Student: The target is heart fatty acid-binding protein, which carries fatty acids inside cells.

Its sequence is: MVDAFLGTWKLVDSKNFDDYMKSLGVGFATRQVASMTKPTTIIEKNGDILTLKTHSTFKNTEISFKLGVEFDETTADDRKVKSIVTLDGGKLVHLQKWDGQETTLVRELIDGKLILTLTHGTAVCTRTYEKEA

The starting design, a 92-residue helical minibinder, is: SGRFEKIFIQFIKLLKELLKEDPAVALDIARAILKAGFESDPNDPDDFDPVIIALARSLKSILGSKLFKKMKKLVIEMAKAQGVYELLKLIP

This is the structural model for those sequences.
């Protein structure tokens, strides 16, 4: 079920990422630099442990987790959050909570592409990834 | 104000062009911007002084680029838009 998400995915399209970052309090100059990058997302599995890596020119992040089990995460924009990742209706749903706020990072497969939907408050960002080889 | 932001966006477009011509230098400038962004006062949305300083200093690394004159002009305009005329002395 989660196996379809495994692999190396390259960003090919992004809509409203500036609004999403702004809603999280990311500074203007940082948002412009971040918006010029096309990161690679690598999703791997070893037993029940999923590892999600994001590699960009400027910053790499990595998290490892079990589905349905809460874990601590430090985000690329330096928030300290409580995270849980679930598989819901074939979608990989990542909920982050901190300081009475929350954001969701929803990954789904549509026509062989990985669609990442980022939601925080009224901000909705859609990032499209294609599989690398 | 929106004036700095508009000029900065123009600078980022030229930085994308520079990335095609000299990736190592363009990446160094992008990293300097990110570092300067972390040095800005989070409680002052108009504190762009560290970014302007980083940009002014970065101009030395592109003196030989055909983009130098255009990027220099934008850094001058950014400093003027923020009223930080003393930072013009950093521009080569």
């Amino acid at each position: 079920m989660v196996d379809a998400f495994l692999g190396t995915w390259k960003l090919v399209d992004s809509k409203n990422f500036d609004d999403y970052m702004k809603s999280l309090g990311v500074g203007f100059a940082t948002r412009q630099v971040a918006s010029m990058t096309k990161p690679t997302t690598i999703i791997e599995k070893n037993g029940d442990i999923l590892t999600l890596k994001t590699h960009s020119t400027f910053k790499n992040t990595e998290i490892s987790f079990k589905l349905g089990v809460e874990f601590d995460e430090t985000t690329a924009d330096d928030r300290k959050v409580k995270s849980i990742v679930t598989l819901d209706g074939g979608k990989l749903v990542h909920l982050q909570k901190w300081d009475g706020q929350e954001t969701t990072l929803v990954r789904e497969l549509i026509d062989g592409k990985l669609i990442l939907t980022l939601t925080h408050g009224t901000a909705v960002c859609t990032r499209t990834y294609e599989k690398e080889a | 104000s929106g004036r700095f932001e508009k000029i900065f966006i123009q600078f980022i477009k030229l930085l994308k062009e520079l990335l095609k011509e000299d990736p190592a230098v363009a990446l160094d400038i992008a990293r300097a911007i990110l570092k300067a962004g972390f040095e800005s006062d989070p409680n002052d949305p108009d504190d762009f002084d560290p970014v302007i300083i980083a940009l002014a200093r970065s101009l030395k690394s592109i003196l030989g680029s055909k983009l130098f004159k255009k990027m220099k002009k934008l850094v001058i305009e950014m400093a003027k838009a923020q009223g930080v005329y003393e930072l013009l002395k950093l521009i080569p």

Where do they meet?

Tutor: The target's site comprises helical residues F28, A29, T30, Q32, V33 and M36, loop residues T57, F58 and K59, and D78 on a strand. The binder covers this largely nonpolar patch mainly with helices 1 and 2. All structures and outcomes here are computed rather than measured, so real binding may differ.

Student: What does G37D do, in the binder's helix 2?

Tutor: It is predicted to impair binding severely. G37 only grazes the target's T30, and with aspartate there is no reliable placement of the binder. There may be too little room for a charged side chain.

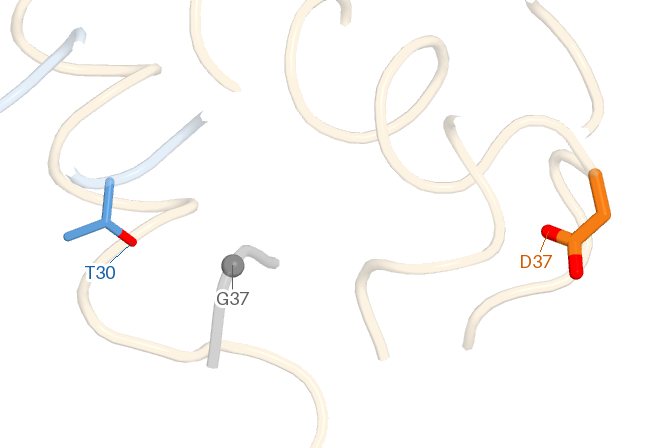
G37D is overlaid on the earlier pose near target T30, with the old side chain gray, the new one orange and target residues blue. Here and below, any dashes link polar atoms that lie close in one sampled model; the text counts only contacts that most of the models share.

Student: And I33W, on the same helix?

Tutor: It ranks far worse than the start. I33 rests against the target's A29 and V33, whereas the mutant has no dependable docking position. Tryptophan is probably too bulky.

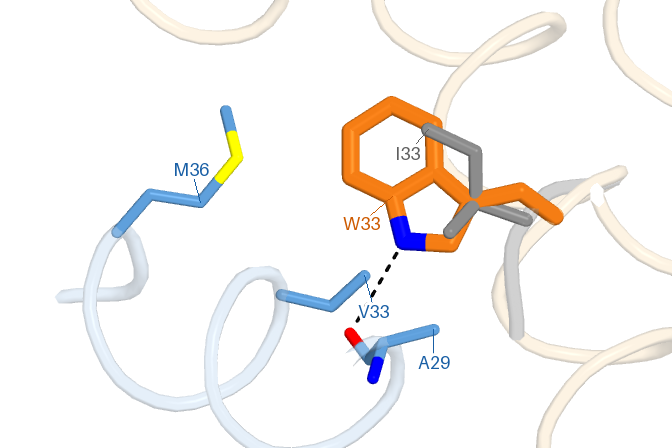
I33W is shown with target A29, V33 and M36.

Student: What about I33T?

Tutor: The calculation strongly disfavors it. The packing against target A29 and V33 again gives way to an uncertain complex. Threonine is branched like isoleucine but smaller and polar, which likely suits these nonpolar neighbors poorly.

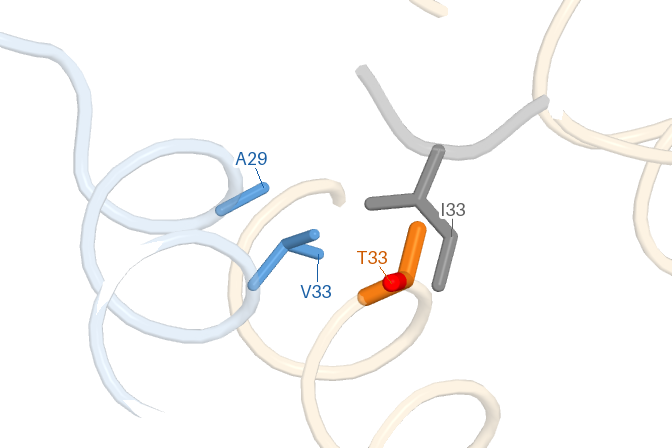
I33T is overlaid on the earlier pose beside target A29 and V33.

Student: How does L34V fare, one position along?

Tutor: It is predicted to improve binding and becomes the running best. Valine meets the target's T30, V33 and F58, as leucine does, so the contacts alone don't explain the gain. A shorter hydrophobic side chain may fit more comfortably.

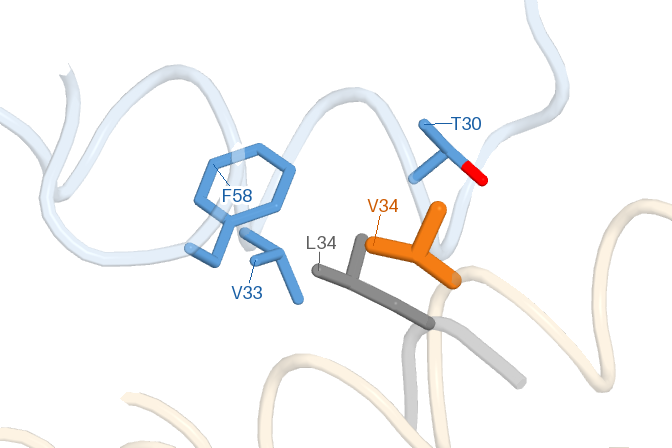
L34V is shown with target T30, V33 and F58.

Student: With V34 in place, what does G37D do?

Tutor: It ranks far worse than the running best. Glycine's light touch on target T30 is once more replaced by an unreliable pose, so shortening residue 34 apparently does not help accommodate aspartate.

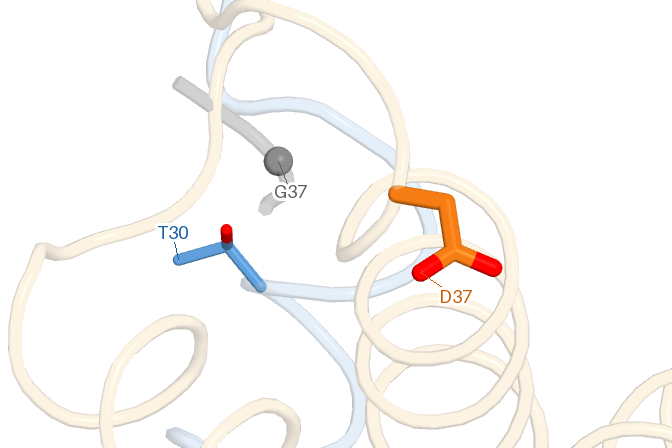
G37D is overlaid on the pose of the L34V design near target T30.

Student: What about E5I, in helix 1?

Tutor: It is computed to be very unfavorable. Both side chains lie against the target's F28, leaving the cause unclear. Glutamate may better suit a position partly exposed to water.

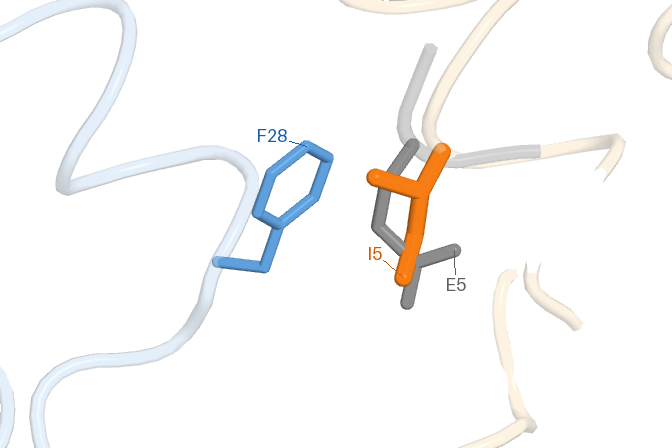
E5I is shown with target F28.

Student: And L27A, in helix 2?

Tutor: This mutant ranks better, so A27 joins V34 in the running best. Alanine keeps leucine's contact with T57 in the target's loop, suggesting that the extra bulk is unnecessary there.

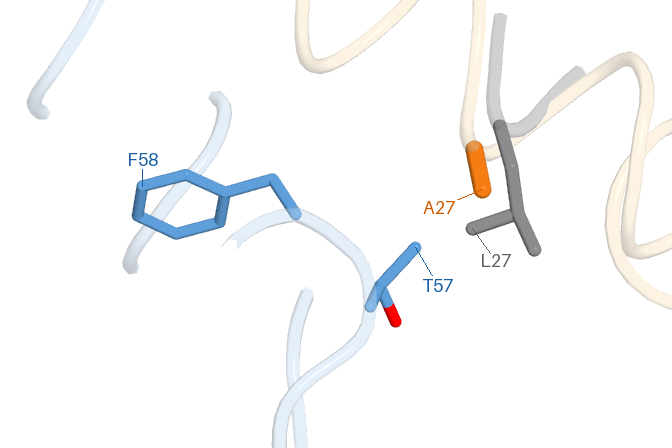
L27A is shown with target T57 and F58.

Student: What happens with M78Q, in helix 4?

Tutor: The modelled interface deteriorates sharply. Neither residue touches the target consistently, yet the binder's I33 loses contact with target A29. Methionine may support the binder's own fold in a way that polar glutamine cannot.

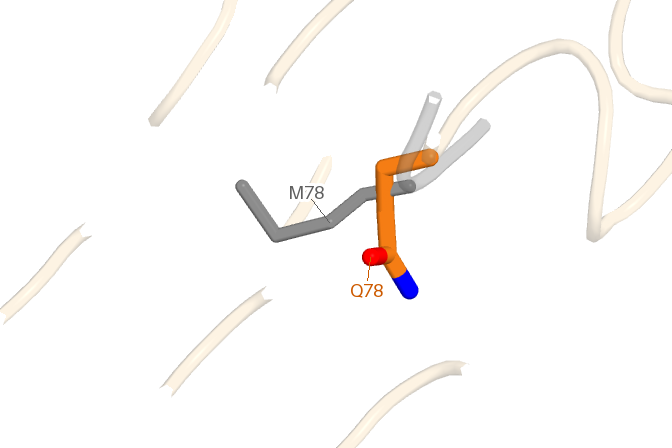
M78Q is shown with no target residue near enough to draw.

Student: Back in helix 2, how does V34Q do?

Tutor: It is disfavored by the calculation. Glutamine keeps valine's contacts with target T30 and V33 but loses F58, which the binder's A30 now touches. A polar amide seems a poorer match for this hydrophobic spot, and V34 stays.

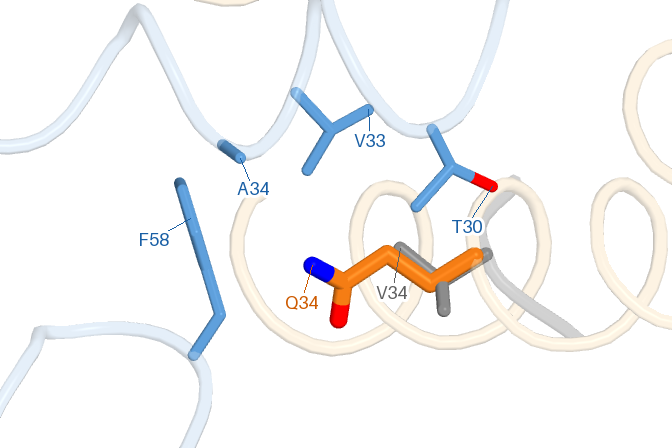
V34Q is shown with target T30, V33, A34 and F58.

Student: What does F8H do, in helix 1?

Tutor: It is predicted to impair binding greatly. F8 spans the target's F28, A29 and Q32. Histidine loses A29, and the binder's V34 also parts from target F58. The smaller, more polar ring probably covers this surface less well.

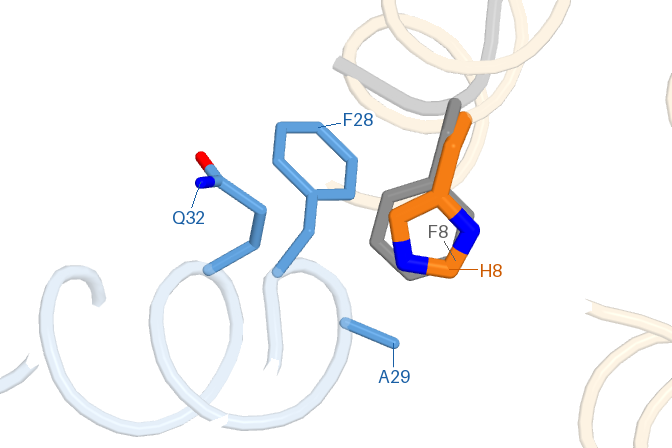
F8H is shown with target F28, A29 and Q32.

Student: And I33F, in helix 2?

Tutor: It ranks far worse. Phenylalanine still meets target A29 and V33, but the surrounding contacts shift. Target F58 trades the binder's R31 and V34 for L19 and A27, binder A30 gains target V33, and binder V51 loses target A29. The ring seems to push the binder into a different seating.

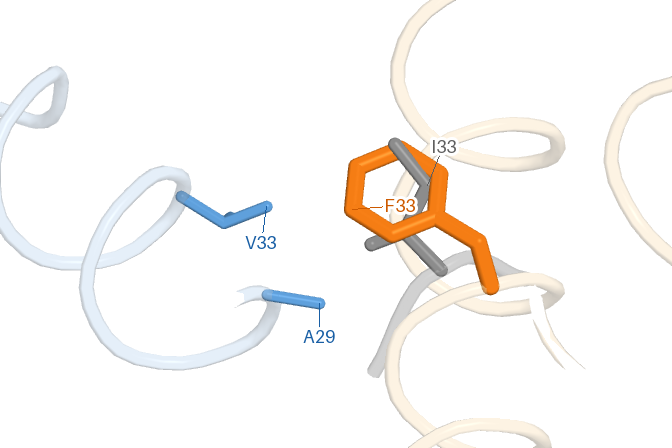
I33F is shown with target A29 and V33.

Student: What about K6A, in helix 1?

Tutor: It is computed to be about neutral, and the running best keeps K6. Neither lysine nor alanine makes lasting contact with the target, which may explain the indifference.

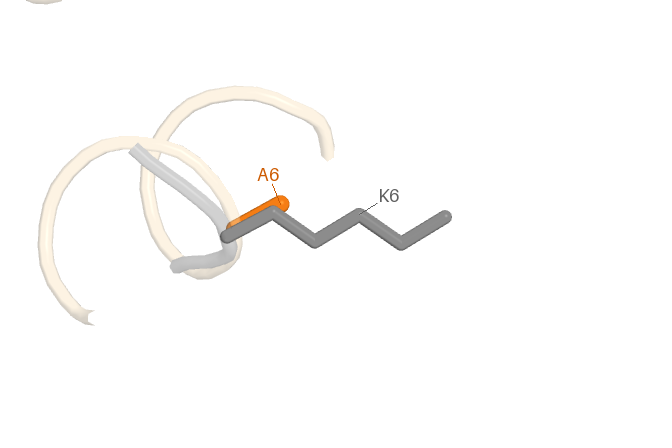
K6A is shown with no target residue near enough to draw.

Student: How does L15S fare, on that helix?

Tutor: The modelled interface deteriorates greatly. L15 sits against the target's M36, while serine makes no persistent target contact. It is probably too short and polar to cover the methionine.

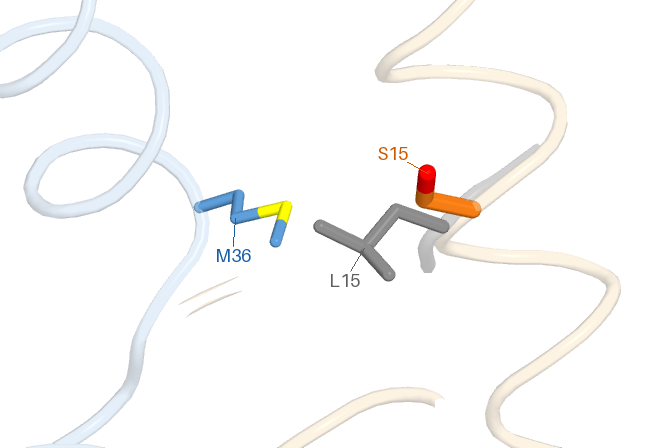
L15S is shown with target M36.

Student: What does the mutation F8L do?

Tutor: It ranks worse. Leucine retains target F28 and A29 but loses Q32. Together with the larger drop for histidine, this suggests that both hydrophobicity and reach matter at position 8.

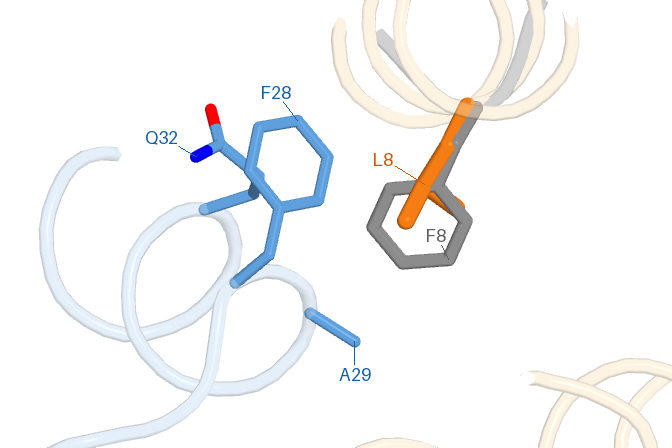
F8L is shown with target F28, A29 and Q32.

Student: And F38K, in helix 2?

Tutor: It is favored by the calculation and joins A27 and V34 in the running best. F38 lies against the target's D77, whereas lysine forms a salt bridge with target D78. Lysine also approaches the target's positively charged K59, but the pairing presumably outweighs that repulsion.

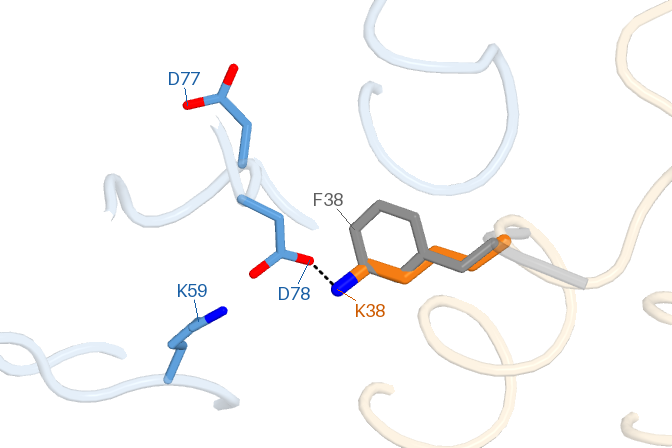
F38K is shown with target K59, D77 and D78.

Student: What happens with E5L, in helix 1?

Tutor: It is predicted to impair binding. Leucine touches target F28 just as glutamate does, but the binder's K16 loses target M36. As with isoleucine, an aromatic neighbor does not guarantee that a hydrophobic replacement helps.

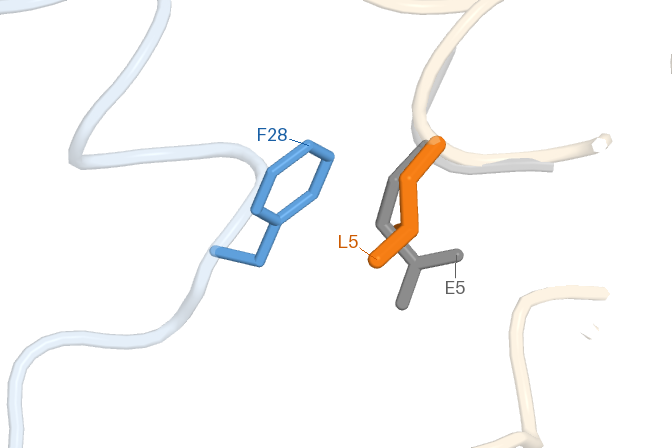
E5L is shown with target F28.

Student: How about A27S, in helix 2?

Tutor: It ranks about the same, so A27 stays. Serine keeps alanine's contact with target T57 and adds a hydrogen bond to its backbone. That bond may only repay the cost of taking the hydroxyl out of water.

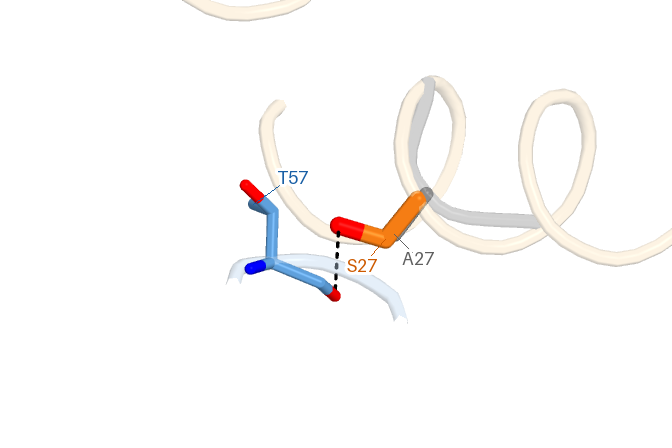
A27S is shown with target T57.

Student: Which design is best overall?

Tutor: The one carrying L27A, L34V and F38K. It ranks far better than the start, and its interface is predicted with confidence.

Its sequence is: SGRFEKIFIQFIKLLKELLKEDPAVAADIARAIVKAGKESDPNDPDDFDPVIIALARSLKSILGSKLFKKMKKLVIEMAKAQGVYELLKLIP

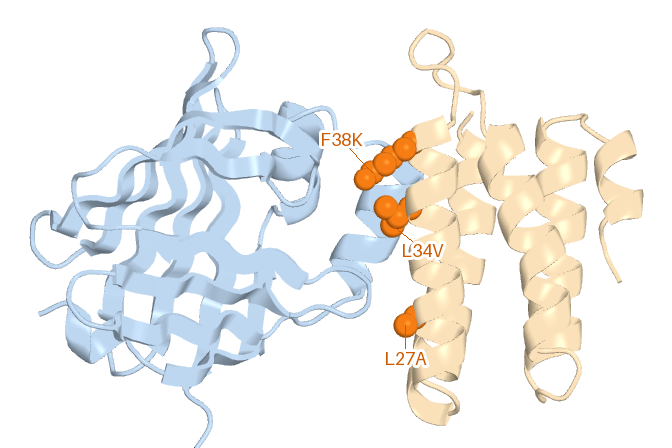
The final complex shows the target in pale blue and the binder in pale orange, with the side chains changed by L27A, L34V and F38K as orange spheres.

Student: So what does this target want from a binder?

Tutor: The predictions favor a closely fitted hydrophobic center. On the binder, that means phenylalanine at 8 across target F28, A29 and Q32, leucine at 15 against M36, isoleucine at 33 over A29 and V33, and compact valine at 34 against T30, V33 and F58. Other binder residues contribute modelled contacts, though no mutant tests them: I9 and F48 meet target F28, I12 and K16 meet M36, and R31 lies against F58 while hydrogen bonding to the backbone of T57.

Around that center, the calculation favors a small residue at binder position 27, lysine at 38 to pair with target D78, and keeping E5, G37 and M78. It disfavors aromatic rings or threonine at 33, aspartate at 37, isoleucine or leucine at 5, leucine at 8, and the polar replacements tried at 8, 15, 34 and 78.